User: My target is a MepB family protein from Bacteroidota, with this sequence: MTYEINQLQVSVFSKLELPISNVHPDLECQEYFGHNFQLNQYHIKSRKSKITPKKIGQFVTLWKRNPGTKETEPFSYLDYFDFYIIISESEHQSGFFFFPKSILIQKQILTSPSKEGKRGFRVYPNWDIPQNKQAQKTQDWQKQFFIDFSDDHFLTKFEQILNLKD

My starting binder is this nanobody: DVQLVESGGGLVQPGGSLRLSCAASGFTISDYAMGWFRQAPGKEREFIGAITGRRGRTFYAVSVKGRFTISRDNSKNTLYLQMNSLRPEDTAVYYCAAGGFSVTSVSDALYWGQGTLVTVSS

Folding the sequences together gives this model.
Amino acid sequence: MTYEINQLQVSVFSKLELPISNVHPDLECQEYFGHNFQLNQYHIKSRKSKITPKKIGQFVTLWKRNPGTKETEPFSYLDYFDFYIIISESEHQSGFFFFPKSILIQKQILTSPSKEGKRGFRVYPNWDIPQNKQAQKTQDWQKQFFIDFSDDHFLTKFEQILNLKD
Amino acid sequence: DVQLVESGGGLVQPGGSLRLSCAASGFTISDYAMGWFRQAPGKEREFIGAITGRRGRTFYAVSVKGRFTISRDNSKNTLYLQMNSLRPEDTAVYYCAAGGFSVTSVSDALYWGQGTLVTVSS
Repeated sequence: MTYEINQLQVSVFSKLELPISNVHPDLECQEYFGHNFQLNQYHIKSRKSKITPKKIGQFVTLWKRNPGTKETEPFSYLDYFDFYIIISESEHQSGFFFFPKSILIQKQILTSPSKEGKRGFRVYPNWDIPQNKQAQKTQDWQKQFFIDFSDDHFLTKFEQILNLKD
Repeated sequence: DVQLVESGGGLVQPGGSLRLSCAASGFTISDYAMGWFRQAPGKEREFIGAITGRRGRTFYAVSVKGRFTISRDNSKNTLYLQMNSLRPEDTAVYYCAAGGFSVTSVSDALYWGQGTLVTVSS
């Protein structure tokens, strides 16, 4: 179990008695610490975003390799997973985005029948203060899914998002 | 079109009980994370509890757990807060809020009611 997955286990999953199983690295996404695992009955894709030197926010890639064509492509609405976790850190702050698959479809990050998705995108943890309006709009919807370990109610927020499928 | 209207606030003695209502229109409350917040004089608005999902799972802040109960009536599209064993420190304006997937902070909320005042005093 990697350091990143172990931190989620200790800080969140074990505190909520949610068993983790079938943890496998995603060998095509080692640069972003890609893993797939099960959390109770849910299928999770996870990554760790990168701080980039010239822009506020962090970058993460969300692509797969087509086994037939061998070319890269965005993930799609047909790919099997329930949630996408993006671990984000700075020098003194940490947390993770906990995106339901449905929001990734709605925000056109996953390929849908009507539009090709994205191979990567920027995320804005709560501690980032983007200055332009487009980044602010992106942060506004992403905040709904960001679990900030400094928040008093981060476990409650995680549970609320997890139970959207009830 | 979306509206949240709280009612049921008032003056109550310590140890007493009070029930707040939040009537929602323009959306179906069972599709949202519905929550209660409060703001005491001179303090920031704080999360006190929520009810989410079709099964109605509830969540409570430590300060009110065991004393407050959140419920809803989906047929009336109404959220409730039952407050028991009230203390002077529960004195605040109480707000109903709706969030898309979560409601644990002011920034999570998409919609707010106008608030209803609860005063706990002898």

Where does it sit on the target?

Model: It covers a mostly helical patch that includes target Gln144, Phe145 and the stretch from His153 to Leu164. All structures and outcomes here are computed, not measured. Numbering is sequential along each chain and follows no antibody scheme.

User: What does Ser102→Asn in the binder's CDR3 do?

Model: It ranks far worse. Ser102 hydrogen-bonds to the backbone of target Gln144 and rests against target Lys157 and Gln160. With asparagine, no reliable pose emerges, perhaps because the larger amide does not fit between them. Serine stays.

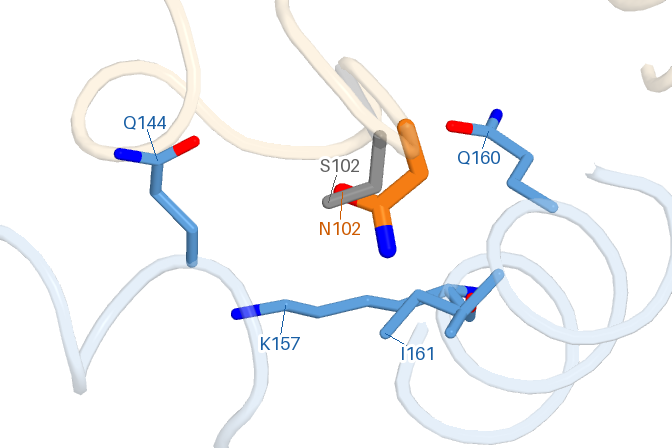
Ser102→Asn overlaid on the earlier pose, with the old side chain gray, the new one orange, and target residues including Gln144, Lys157 and Gln160 blue. Here and below, any dashes link polar atoms that lie close in one sampled model; the text follows the consensus of the predictions, so the two can differ.

User: And Phe101→Tyr, next door?

Model: This substitution is predicted to be helpful and enters the working design. The ring keeps its contacts with target Phe145 and Leu164, leaves target Pro100, and gains target Ile103 and Gln144. Tyrosine plausibly suits a hydrophobic patch with a polar rim, since it adds a hydroxyl while keeping the aromatic face.

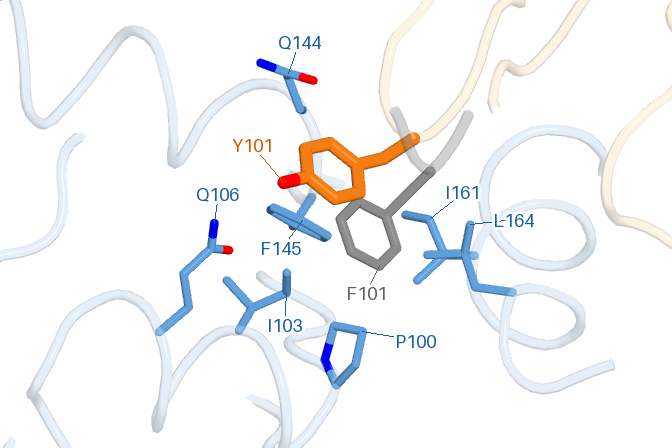
Phe101→Tyr among target Pro100, Ile103, Gln144, Phe145 and Leu164.

User: How does Ser102→Ala fare?

Model: It ranks better and is carried forward. In the working design, serine already lacks its hydrogen bond to target Gln144, and alanine touches target Lys157 and Gln160 just as serine does. Removing a hydroxyl with no target partner may make this spot cheaper to bury. A preference for small side chains would also fit the asparagine result.

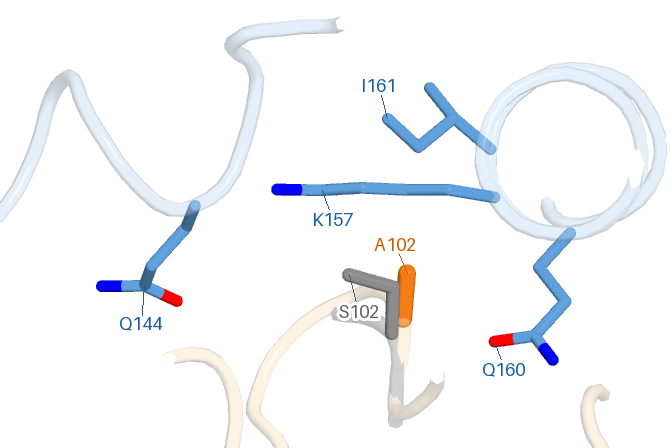
Ser102→Ala with target Gln144, Lys157, Gln160 and Ile161.

User: What about Thr52→Arg in CDR2?

Model: That is computed to be strongly unfavorable, so threonine remains. Thr52 simply lies against target Gln160. Arginine keeps that contact, reaches target Leu164, and hydrogen-bonds to the backbones of target Gln160 and Asn163. These gains do not explain the loss, though confining a long, charged side chain may carry a cost.

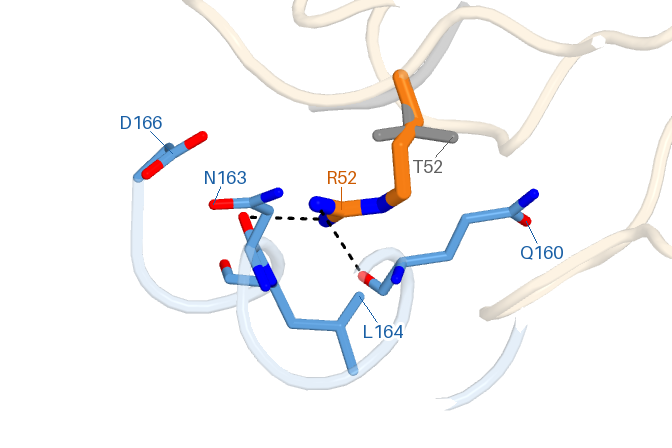
Thr52→Arg beside target Gln160, Asn163, Leu164 and Asp166.

User: What happens with Asp108→Gln in CDR3?

Model: The design ranks far worse, and aspartate is retained. Asp108 forms a salt bridge with target Lys157, whereas the glutamine variant cannot be placed on the target with confidence. A neutral amide cannot replace the charge pairing, which may help position the loop.

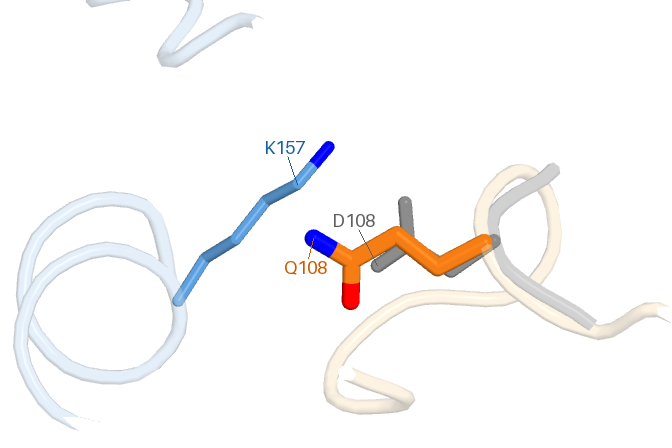
Asp108→Gln superimposed on the earlier pose, near target Lys157.

User: And Val103→Ile in the same loop?

Model: This step is computed to be favorable, and isoleucine joins the working design. Both residues hydrogen-bond to target Gln160 through their own backbone, so the contacts leave the gain unexplained. The extra carbon might improve packing within the loop.

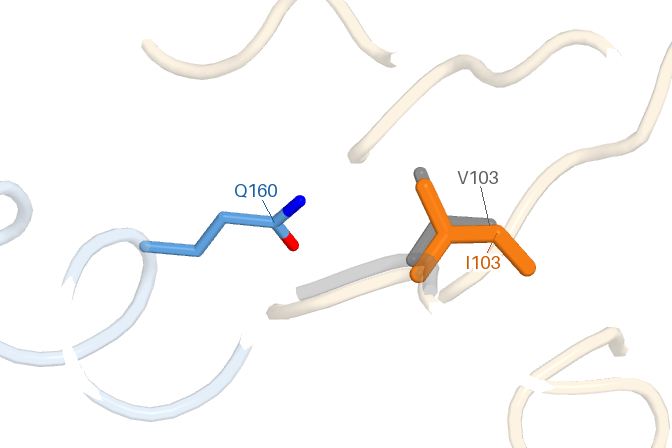
Binder Val103→Ile next to target Gln160.

User: What about Ile103→Phe at that binder position?

Model: It is predicted to be very harmful, so isoleucine stays. The backbone bond to target Gln160 survives, and binder Thr104 gains a hydrogen bond to target Asp151. However, binder Arg57 and Asp108 lose their packing against target Asn163 and Lys157, respectively. The bulky ring seems to shift the surrounding interface.

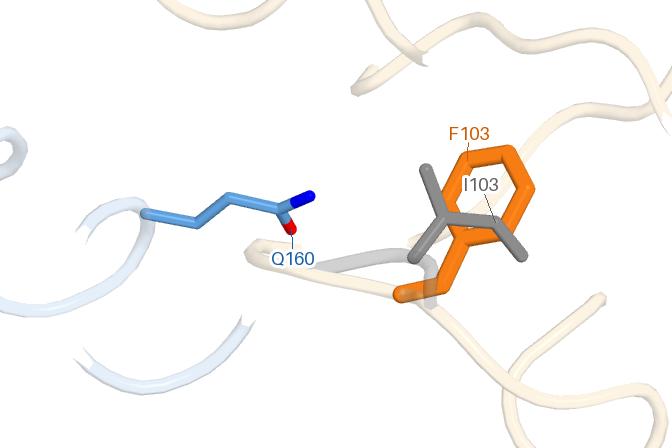
Binder Ile103→Phe with target Gln160.

User: Suppose Phe59→His in CDR2 comes together with Tyr101→Ser and Ile103→Leu in CDR3?

Model: The combination ranks far worse and is dropped. His59 still touches target Thr156 and Gln160 but loses Glu159. Ser101 keeps only target Phe145, giving up target Ile103, Gln144 and Leu164. Leu103 preserves the backbone bond, while binder Arg57 loses its hydrogen bond to target Asn163. Removing the ring at 101 is a plausible cause, but this step does not isolate it.

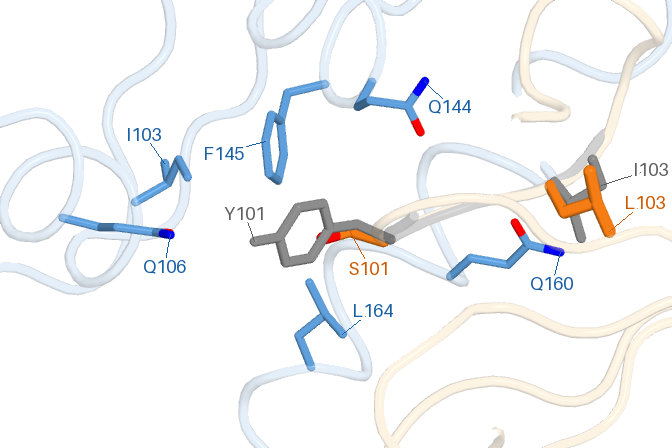
Binder Tyr101→Ser and Ile103→Leu amid target Ile103, Gln144, Phe145, Gln160 and Leu164.

User: How does Ala50→Ser in CDR2 turn out?

Model: It is computed to be highly unfavorable, and alanine is kept. Ala50 only grazes target Gln160, while serine hydrogen-bonds to it. That bond does not account for the result. Possibly a hydroxyl is costly to bury here, or it disturbs a glutamine that several binder residues share.

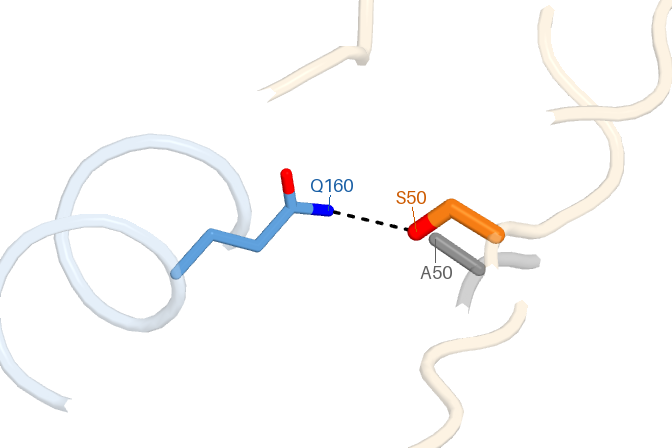
Ala50→Ser beside target Gln160.

User: What does binder Ile103→Leu do alone?

Model: It is predicted to be harmless, ranking about the same, and the working design keeps isoleucine. The backbone bond to target Gln160 is unchanged, and the two side chains are alike in size and hydrophobicity. This suggests that the earlier triple substitution suffers from its other changes.

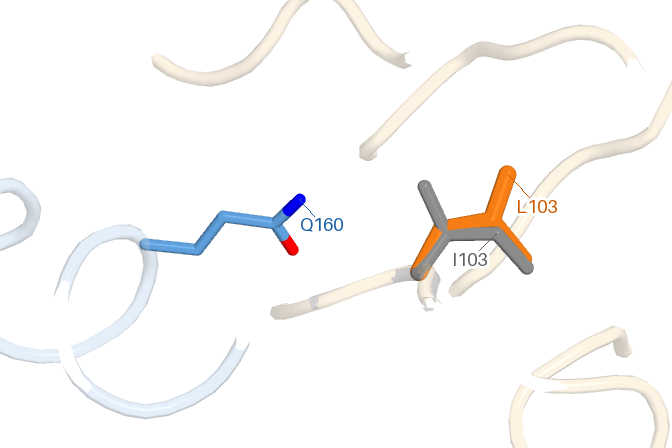
Binder Ile103→Leu near target Gln160.

User: And Thr104→Gln in CDR3?

Model: That ranks far worse, so threonine remains. Thr104 nestles against target His153, Thr156 and Lys157, and glutamine yields no dependable pose. The longer side chain may not fit a space that suits compact, branched threonine.

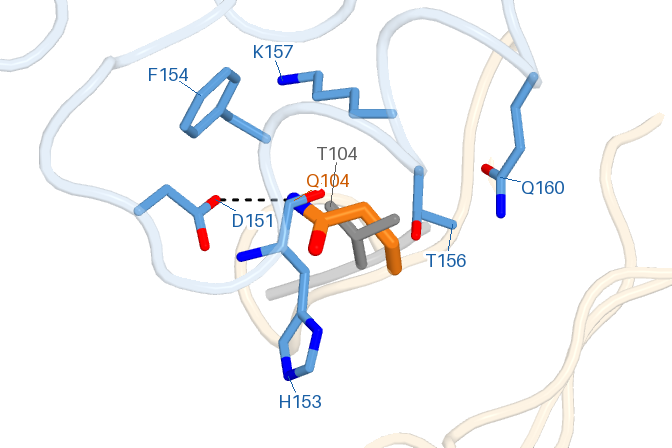
Thr104→Gln laid onto the earlier pose, with target His153, Thr156 and Lys157.

User: What about Gly99→Ala, Ser105→Thr and Leu110→Lys together, all in CDR3?

Model: The set ranks better, and all three are carried forward. Ser105 hardly reaches target Asp151, whereas threonine settles against it. Binder Ala102 also gains contact with target Ile161. Positions 99 and 110 have no persistent target contact before or after, though they could influence the loop's shape. No single substitution can be credited.

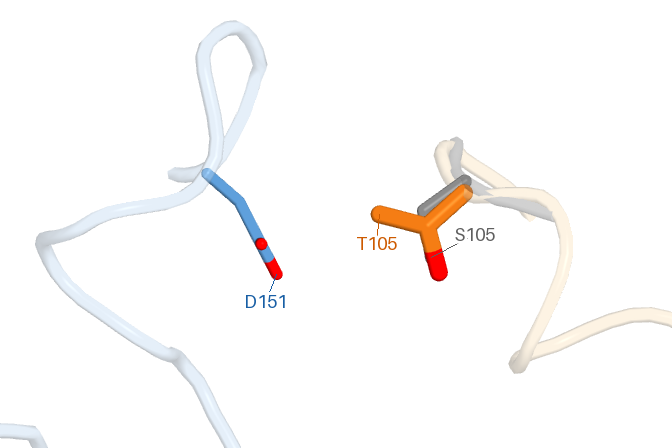
Ser105→Thr next to target Asp151.

User: Back in CDR2, what does Phe59→Asn do?

Model: The ranking is essentially unchanged, and phenylalanine stays. Asparagine keeps the contacts with target Thr156 and Gln160 but not Glu159, and binder Arg57 loses its hydrogen bond to target Asn163. Neither the ring nor that bond appears essential.

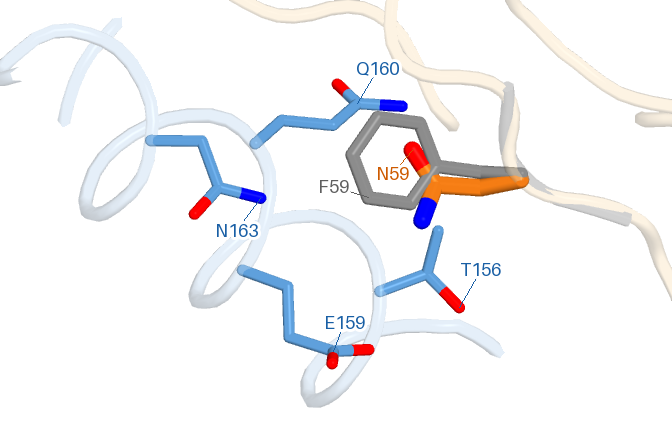
Phe59→Asn with target Thr156, Glu159, Gln160 and Asn163.

User: How about Arg57→Tyr in CDR2 with Gly100→Ser and Asp108→Tyr in CDR3?

Model: Together they are predicted to be severely harmful, and none is kept. Tyr57 trades arginine's hydrogen bond to target Asn163 for one to target Asp166, and leans on both residues. Position 100 only brushes target Gln144 either way. Tyr108 touches target Lys157 and hydrogen-bonds to it and to Asp151, but the salt bridge is gone. Binder Ala102 and Thr105 also lose their packing against target Ile161 and Asp151, respectively. Losing the charge at 108 is a likely contributor, given Asp108→Gln, though the other substitutions may matter too.

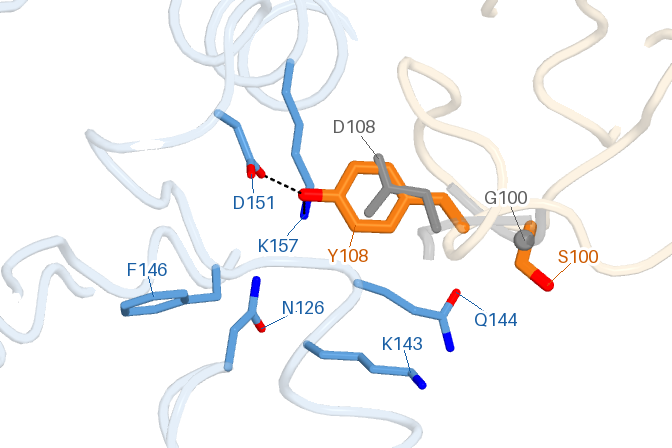
Asp108→Tyr and Gly100→Ser with target residues including Gln144, Asp151 and Lys157.

User: And Phe59→Thr?

Model: It is computed to be roughly neutral, leaving the working design as it is. Threonine touches target Thr156 and hydrogen-bonds to target Gln160. The contact with target Glu159 goes, as does binder Arg57's bond to target Asn163, again suggesting that both are dispensable.

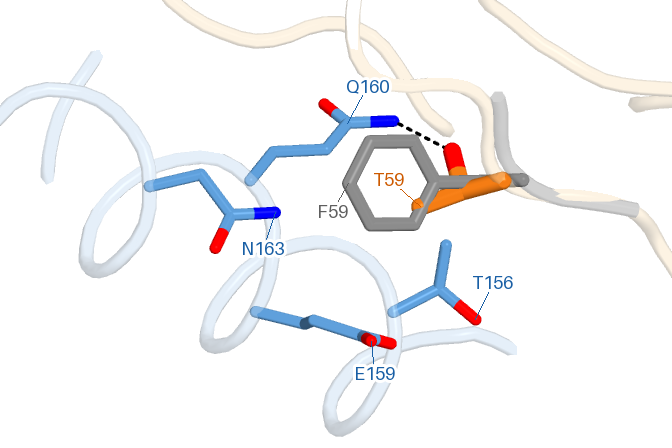
Phe59→Thr beside target Thr156, Glu159, Gln160 and Asn163.

User: Which design ranks best overall?

Model: The one carrying Gly99→Ala, Phe101→Tyr, Ser102→Ala, Val103→Ile, Ser105→Thr and Leu110→Lys. It ranks far better than the start, and its interface is predicted with confidence.

Its sequence is: DVQLVESGGGLVQPGGSLRLSCAASGFTISDYAMGWFRQAPGKEREFIGAITGRRGRTFYAVSVKGRFTISRDNSKNTLYLQMNSLRPEDTAVYYCAAAGYAITTVSDAKYWGQGTLVTVSS

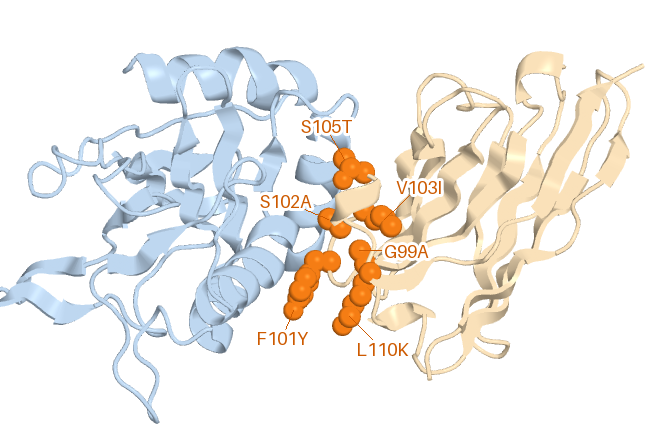
The whole final complex, with the target pale blue, the binder pale orange, and side chains that differ from the start as orange spheres.

User: So what does this target want from a binder?

Model: The predictions favor an interface carried largely by CDR3 around target Lys157 and Gln160. On the binder, that means a small alanine at 102, isoleucine or leucine at 103 with its backbone bonded to Gln160, a compact threonine at 104, and a negative charge at 108 paired with Lys157. They also favor tyrosine at 101, which covers target Ile103, Phe145 and Leu164 and, in the final model, hydrogen-bonds to target Gln106. Binder Ala99, Thr105 and Lys110 are supported only as a group, while position 59 accepts phenylalanine, asparagine or threonine.

The predictions disfavor larger amides at binder positions 102 and 104, phenylalanine at 103, and loss of the charge at 108. Serine at 50 and arginine at 52 are disfavored as well, even though both add hydrogen bonds to the target.